# Reading an Interface One Substitution at a Time

The target is a DNA-binding transcriptional regulator of the MarR family, from Lactonifactor.

Target sequence: MEEQDTLDNNLQRMLLRISHLYFTKIYQQMDGIGIHPGQIPIIKLLGYKGELSQKEISQSLHIKPPTVAVSIKRLEKSGLIERKPDARDQRVTRVSLTEKGYHIYRTAMKQIQNNEKILFQGFTESEKCLFARFFKQIEENLERLPVDDTIKTDFMCGKE

Starting binder, a 63-residue minibinder: SYSKKEIKELMMGYIFLVALKNPGADALDDDEVRKVFRAFAAEYGVNPDDEELFRMFKRLMQQ

Predicted complex (target, then binder):
């Protein structure tokens, strides 16, 4: 029995294609700036909070401490962060962005903002409002999809 | 079937999505990265035992 294209099937294919292209372009932009996408949450947290311990980073982002330690080492090697012992307890490591780290963080945020302008060129404000309503409905519908939870991609659980 | 360039771009998009959902994904160990690669391979019909593609994926994942 041959599969038939429907409007809904075509819209699903378009959503997947658009999403994948978007993520590929963002990856390429961030790589060109000098940030790996996996590092963005730590860089954003430090940009907003200033100085944090590794424990505070782990707790804020819900990342296992060994994983934070690896990410921090890579960011330090790239010159984006610096580490210092805590003044009150030298067993505690304090982490902050370097001047280079702040520059790269601000460049990345500006790039994302500029992308928004380009992405929505050719739409009226009314159309953007409709997009927001449509995307919210699609998101709610996606949350109702049945899932067999025997295969997980949650890497922060430390399982499998 | 995909060209090498097309596969690399598919990897980039997939890895960015993984990184959005999993802060610190750049710090995953090799065993965890291989699990993610196998999921990628299954989704795109790529050989999950291709070591050249795995090395490319790992490089993109662990910069």

Everything here is computed: models generate the interfaces, and the effects on binding are predicted by scoring them, not measured.

## Helix 1 and the tail of the binder

Our first mutant carries two substitutions in the binder: L17K in helix 1, and Q63P at the very end of the chain. Computed binding goes up by a wide margin, so this mutant becomes the reference. At 17, leucine and lysine both rest against the target's F23. At 63, glutamine hydrogen-bonds to the target's Y27 and D31, whereas proline gives that up and sits against H36 and Q39. Proline is compact and nonpolar, which may suit that spot, but the pair is tested together and we can't divide the credit.

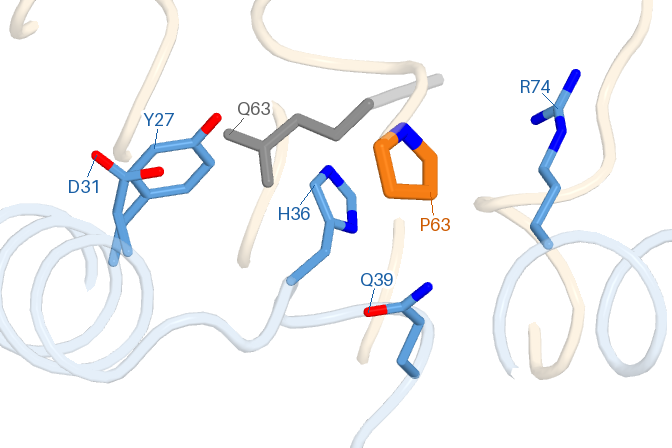
Q63P in close-up, with the old side chain in gray, the new one in orange and target residues Y27, D31, H36, Q39 and R74 in blue. Only one of the repeated predictions is pictured each time, with dashes for its possible hydrogen bonds; the text follows the consensus of the predictions, so the two can differ.

Next come M12Q and F16A, about one turn apart on helix 1. The pair is predicted to strengthen binding, and it is carried forward. M12 lies against T24, Y27 and Q28 of the target; Q12 keeps Y27 and adds a hydrogen bond to Q28. F16 is a large aromatic ring against F23, I26 and P37, while A16 still touches F23, Y27 and P37. One inference is that a small side chain is enough here, though the gain belongs to the pair.

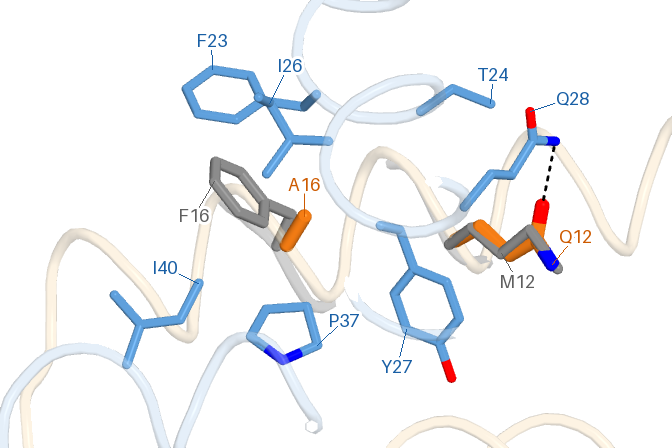
Close-up of M12Q and F16A, with target residues F23, T24, I26, Y27, Q28, P37 and I40.

Now Q12S on helix 1 joins L60I on helix 3. This mutant is far inferior by the score, and the reference stays. Serine is shorter than glutamine: it still meets Y27 but no longer hydrogen-bonds to Q28. I60 keeps its packing against Y27 and its backbone hydrogen bond to H36, but loses the backbone one to Y27. The backbone of E9 also lets go of T24. The loss of hydrogen bonds probably contributes, without telling us which substitution matters more.

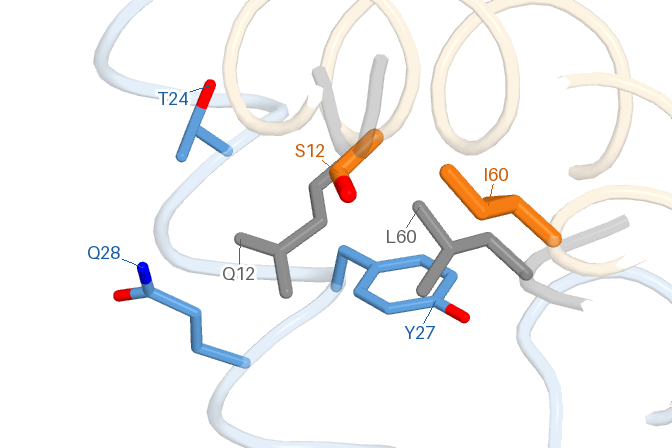
Close-up of Q12S and L60I, with target residues T24, Y27 and Q28.

What about E9D, near the start of helix 1, together with P63R at the tail? The combination is computed to be strongly unfavorable, and we keep the reference. On paper it looks attractive. D9 holds the backbone hydrogen bond to T24 and adds one to Q28. R63 forms a salt bridge with D31 and hydrogen-bonds to the backbone of I35, while P63's contact with Q39 disappears. The contacts don't explain the drop; the lesson is that a new salt bridge doesn't guarantee a better prediction.

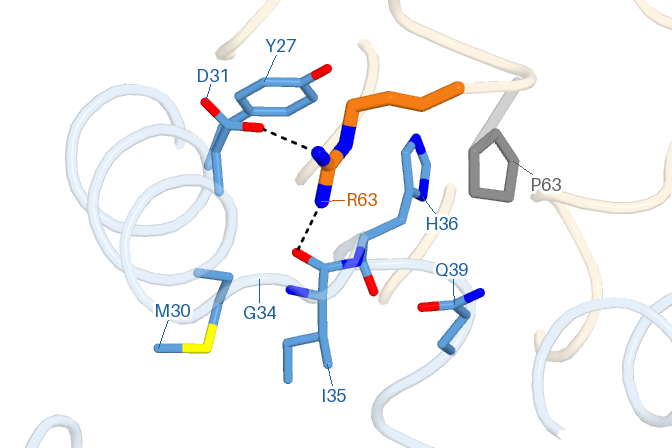
Close-up of P63R, with target residues Y27, M30, D31, G34, I35, H36 and Q39.

## The middle of helix 1 and its surroundings

The following mutant puts an aromatic residue on helix 1, K17Y, and a positive charge on helix 2, Y44R. It is expected to hurt binding badly, so nothing changes in the reference. Before the substitutions, K17 rests on F23 and Y44 only grazes H20. Afterwards, the model doesn't place either new side chain reliably, so we have no trustworthy contacts with which to explain the result.

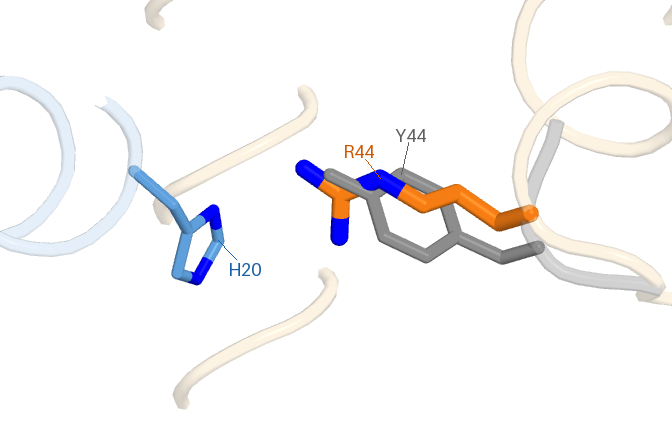
Close-up of Y44R, laid onto the earlier design's pose, with target residue H20.

Staying on helix 1, we pair I15T with K17V. By the score this is much worse than the reference, which we retain. I15 packs against Y27 and K17 against F23. Threonine is more polar than isoleucine, so it may be a poorer partner for the aromatic Y27, but that is only an inference: the positions of both new side chains are uncertain in the model.

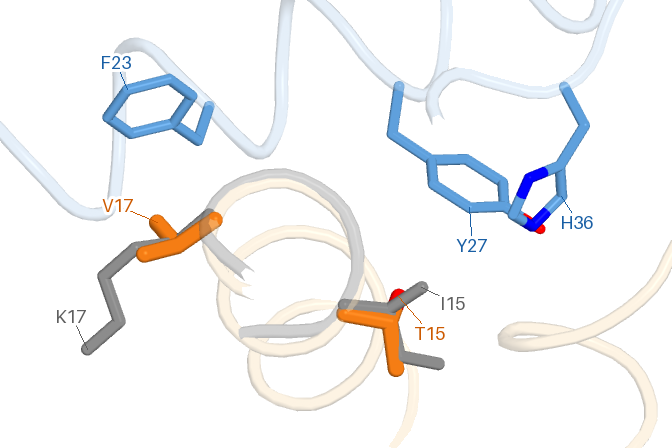
Close-up of I15T and K17V, with target residues F23, Y27 and H36.

A19G, further along helix 1, now meets P63Y at the tail. The pair is predicted to weaken binding greatly, and it is not adopted. A19 packs against P37; glycine, with no side chain beyond hydrogen, makes only glancing contact with P37, G38 and P41. Y63 keeps H36, reaches I35 and hydrogen-bonds to the backbone of G34, but gives up Q39. Glycine's missing bulk may cost something at 19, although the bulkier tail could equally be at fault.

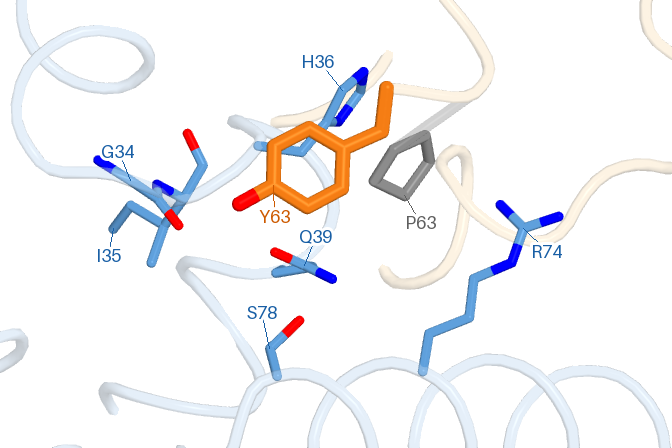
Close-up of P63Y, with target residues G34, I35, H36, Q39, R74 and S78.

Then Q12L and L20F, both on helix 1. Computed binding is essentially unchanged, and the reference stays in place. L12 gives up the hydrogen bond to Q28 but packs against T24, Y27 and Q28. F20 keeps F23 and loses I40. Perhaps greasy packing at 12 makes up for the lost polar contact; since the partner could be masking an effect, we should hold that loosely.

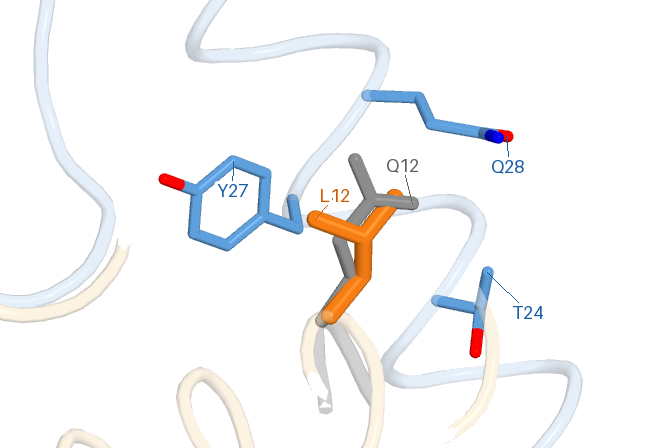
Close-up of Q12L, with target residues T24, Y27 and Q28.

## From the start of helix 1 across to helix 3

Here E9K reverses a charge near the start of helix 1, and K17R keeps one further along. The mutant is inferior by the score, so we go on with the reference. K9 retains the backbone hydrogen bond to T24 but loses the side chain's packing there. R17 still lies on F23. Arginine is as positive as lysine, so if position 17 contributes to the drop, charge alone can't be what makes lysine suitable.

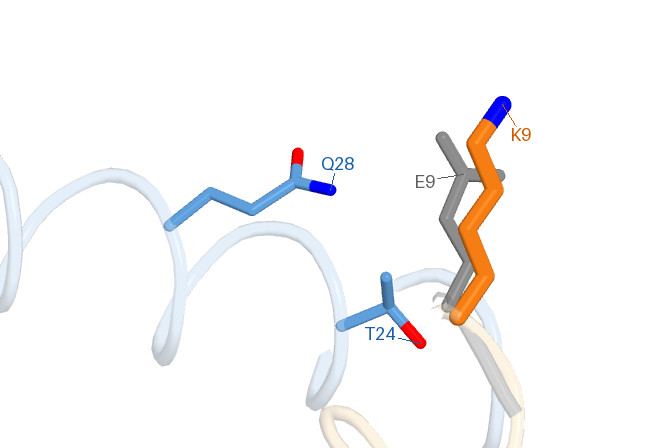
Close-up of E9K, with target residues T24 and Q28.

A19V on helix 1 and L60P on helix 3 come next. Together they are computed to be highly unfavorable, and the reference is untouched. V19 trades P37 for Y27 and H36. P60 keeps its backbone hydrogen bonds to Y27 and H36 but no longer packs on Y27. Nearby, E9 loses its backbone hydrogen bond to T24, and Q12 its packing on Y27. Valine's extra bulk may disturb helix 1, but a proline placed in helix 3 is an equally reasonable suspect.

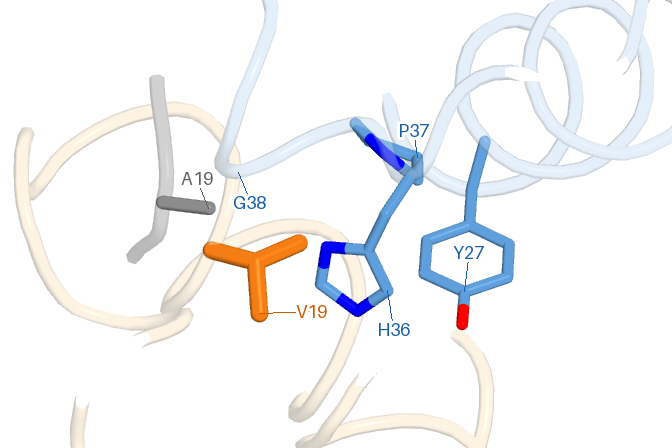
Close-up of A19V, with target residues Y27, H36, P37 and G38.

With Q12K on helix 1 and E43F on helix 2, computed binding goes down, and we hold on to the reference. K12 still packs against Y27 but drops the hydrogen bond to Q28, while E9 now makes one to that same residue. Position 43 has no regular contact with the target either before or after. Lysine brings a positive charge that finds no listed partner, which may be part of the cost.

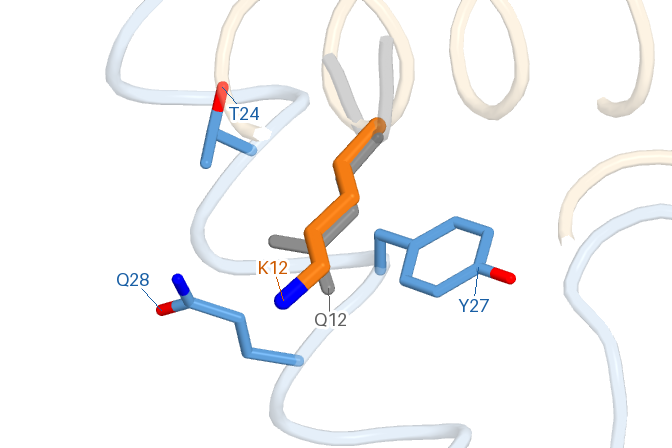
Close-up of Q12K, with target residues T24, Y27 and Q28.

## The loop after helix 1, and the helix start

Let's move to the loop, with P23I and A27I. This mutant is expected to hurt binding substantially, and the reference remains. I23 keeps P41 and I63 and adds L61; I27 keeps T67 and V70 and adds R74. Yet D26, between them, loses its hydrogen bond to S71, and P63 loses Q39. One inference is that the larger side chains crowd the loop, so local gains in packing come at a price elsewhere.

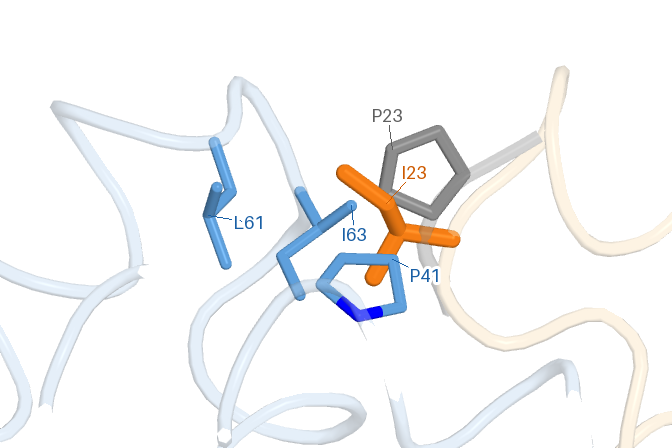
Close-up of P23I, with target residues P41, L61 and I63.

Back at the start of helix 1, E9G is combined with K17I. The mutant is predicted to weaken binding, and we don't take it forward. G9 keeps the backbone hydrogen bond to T24 but, lacking a side chain, can't pack there. I17 still touches F23, and L10 even gains a backbone hydrogen bond to H20. The missing side chain at 9 is a plausible cost, but not an isolated one.

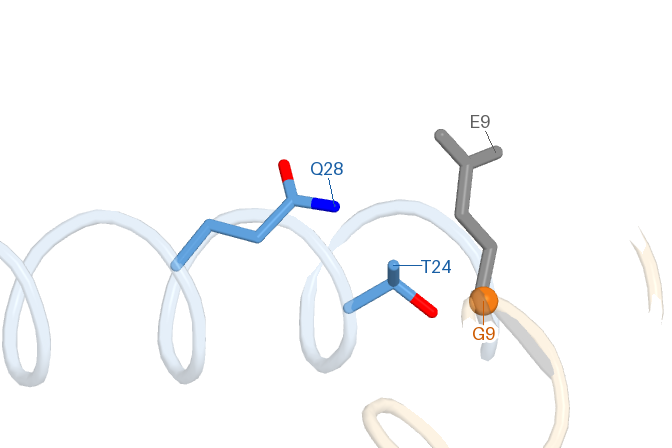
Close-up of E9G, with target residues T24 and Q28.

D26A in the loop and Q62E near the tail make up the next mutant. It scores below the reference, which we keep. D26 packs on G38 and Q39, hydrogen-bonds to S71, and uses its backbone to bond to R74. A26 keeps G38 and the backbone bond, but can't make the side-chain hydrogen bond. Position 62 merely brushes H36 in both versions. Losing aspartate's polar group may therefore matter.

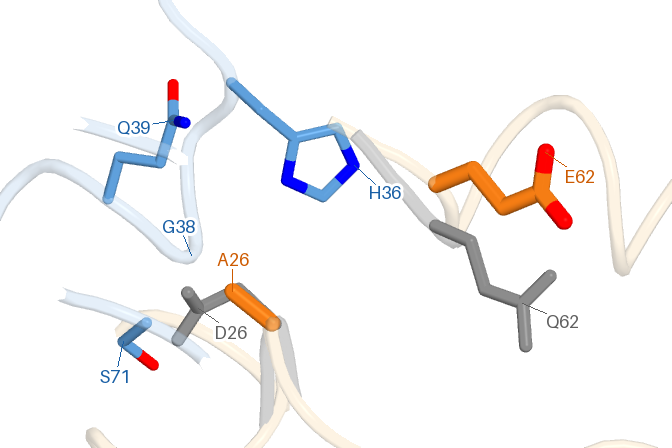
Close-up of D26A and Q62E, with target residues H36, G38, Q39 and S71.

## Helix 1 against the target's helices

Two large aromatics now go onto helix 1: Q12Y and K17W. By the score the mutant is far inferior, and the reference stands. Y12 packs on T24 and Y27 without the hydrogen bond to Q28, and W17 still meets F23. E9 loses its backbone hydrogen bond to T24. The bulk of the two rings may strain the fit of the helix, even though both find aromatic neighbors.

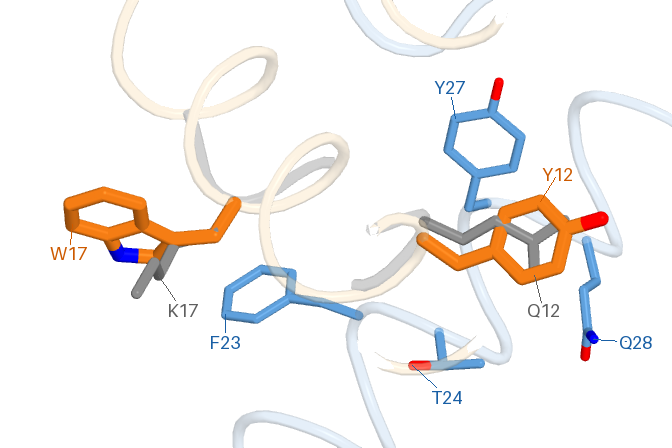
Close-up of Q12Y and K17W, with target residues F23, T24, Y27 and Q28.

Now A19T and K21N, also on helix 1. The pair is predicted to strengthen binding, and it becomes the reference. T19 swaps A19's contact with P37 for packing on H36 and G38, and its side chain hydrogen-bonds to the backbone of G38. Valine, similar in size, lacks the hydroxyl needed for that bond. K21 has no regular target contact; N21 just touches F23. D26 loses its hydrogen bond to S71, a cost that the mutant evidently absorbs.

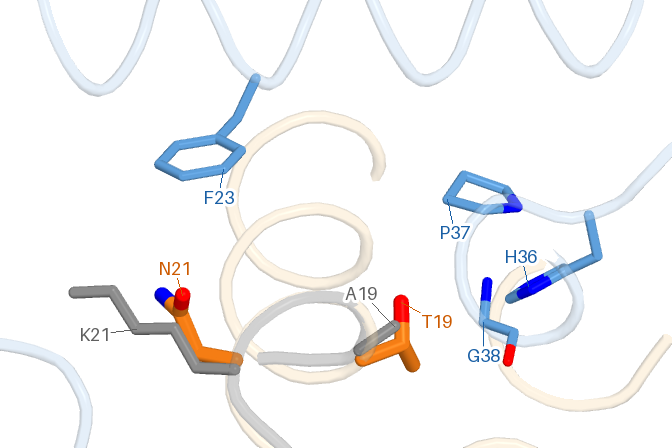
Close-up of A19T and K21N, with target residues F23, H36, P37 and G38.

That mutant is the best design overall, computed to be far superior to the starting binder. It differs by M12Q, F16A, L17K, A19T, K21N and Q63P.

Final binder sequence: SYSKKEIKELMQGYIAKVTLNNPGADALDDDEVRKVFRAFAAEYGVNPDDEELFRMFKRLMQP

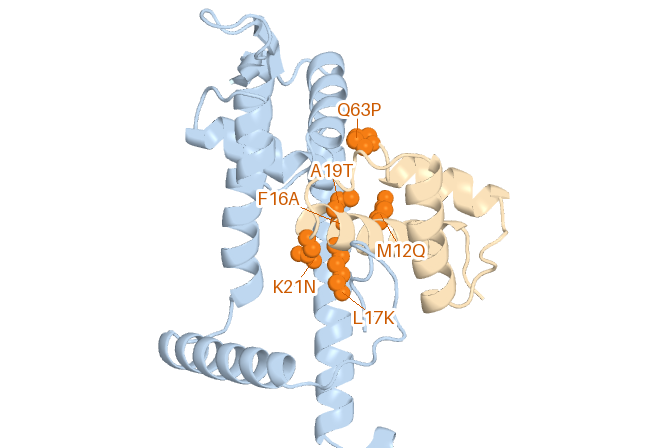
The whole final complex, with the target in pale blue, the binder in pale orange and the side chains that differ from the start as orange spheres.

## What this target wants from a binder

The predictions favor a helix 1 that lies closely along F23, Y27 and P37, with side chains of modest size. Alanine at 16 serves well in the company of Q12. At 12, glutamine or leucine looks acceptable, while serine, lysine and tyrosine all appear in weaker mutants. At 19, threonine's small polar side chain reaches the backbone of G38; glycine and valine both sit in much weaker pairs.

Keep lysine at 17: every replacement tried there falls in a weaker mutant, though always with a partner, and the contact with F23 doesn't tell us why. Keep glutamate at 9 and isoleucine at 15 with similar caution.

In the loop, the predictions favor compact P23 and A27, and an aspartate at 26, though its bond to S71 isn't indispensable. On helix 3, leucine at 60 packs on Y27, and its backbone bonds to Y27 and H36. At 63, prefer compact proline to glutamine, arginine or tyrosine.

Above all, avoid judging a substitution by its new contacts alone. Added bulk, or even a salt bridge, can accompany a large predicted loss. Most of these substitutions travel in pairs, so testing them singly is the natural next step.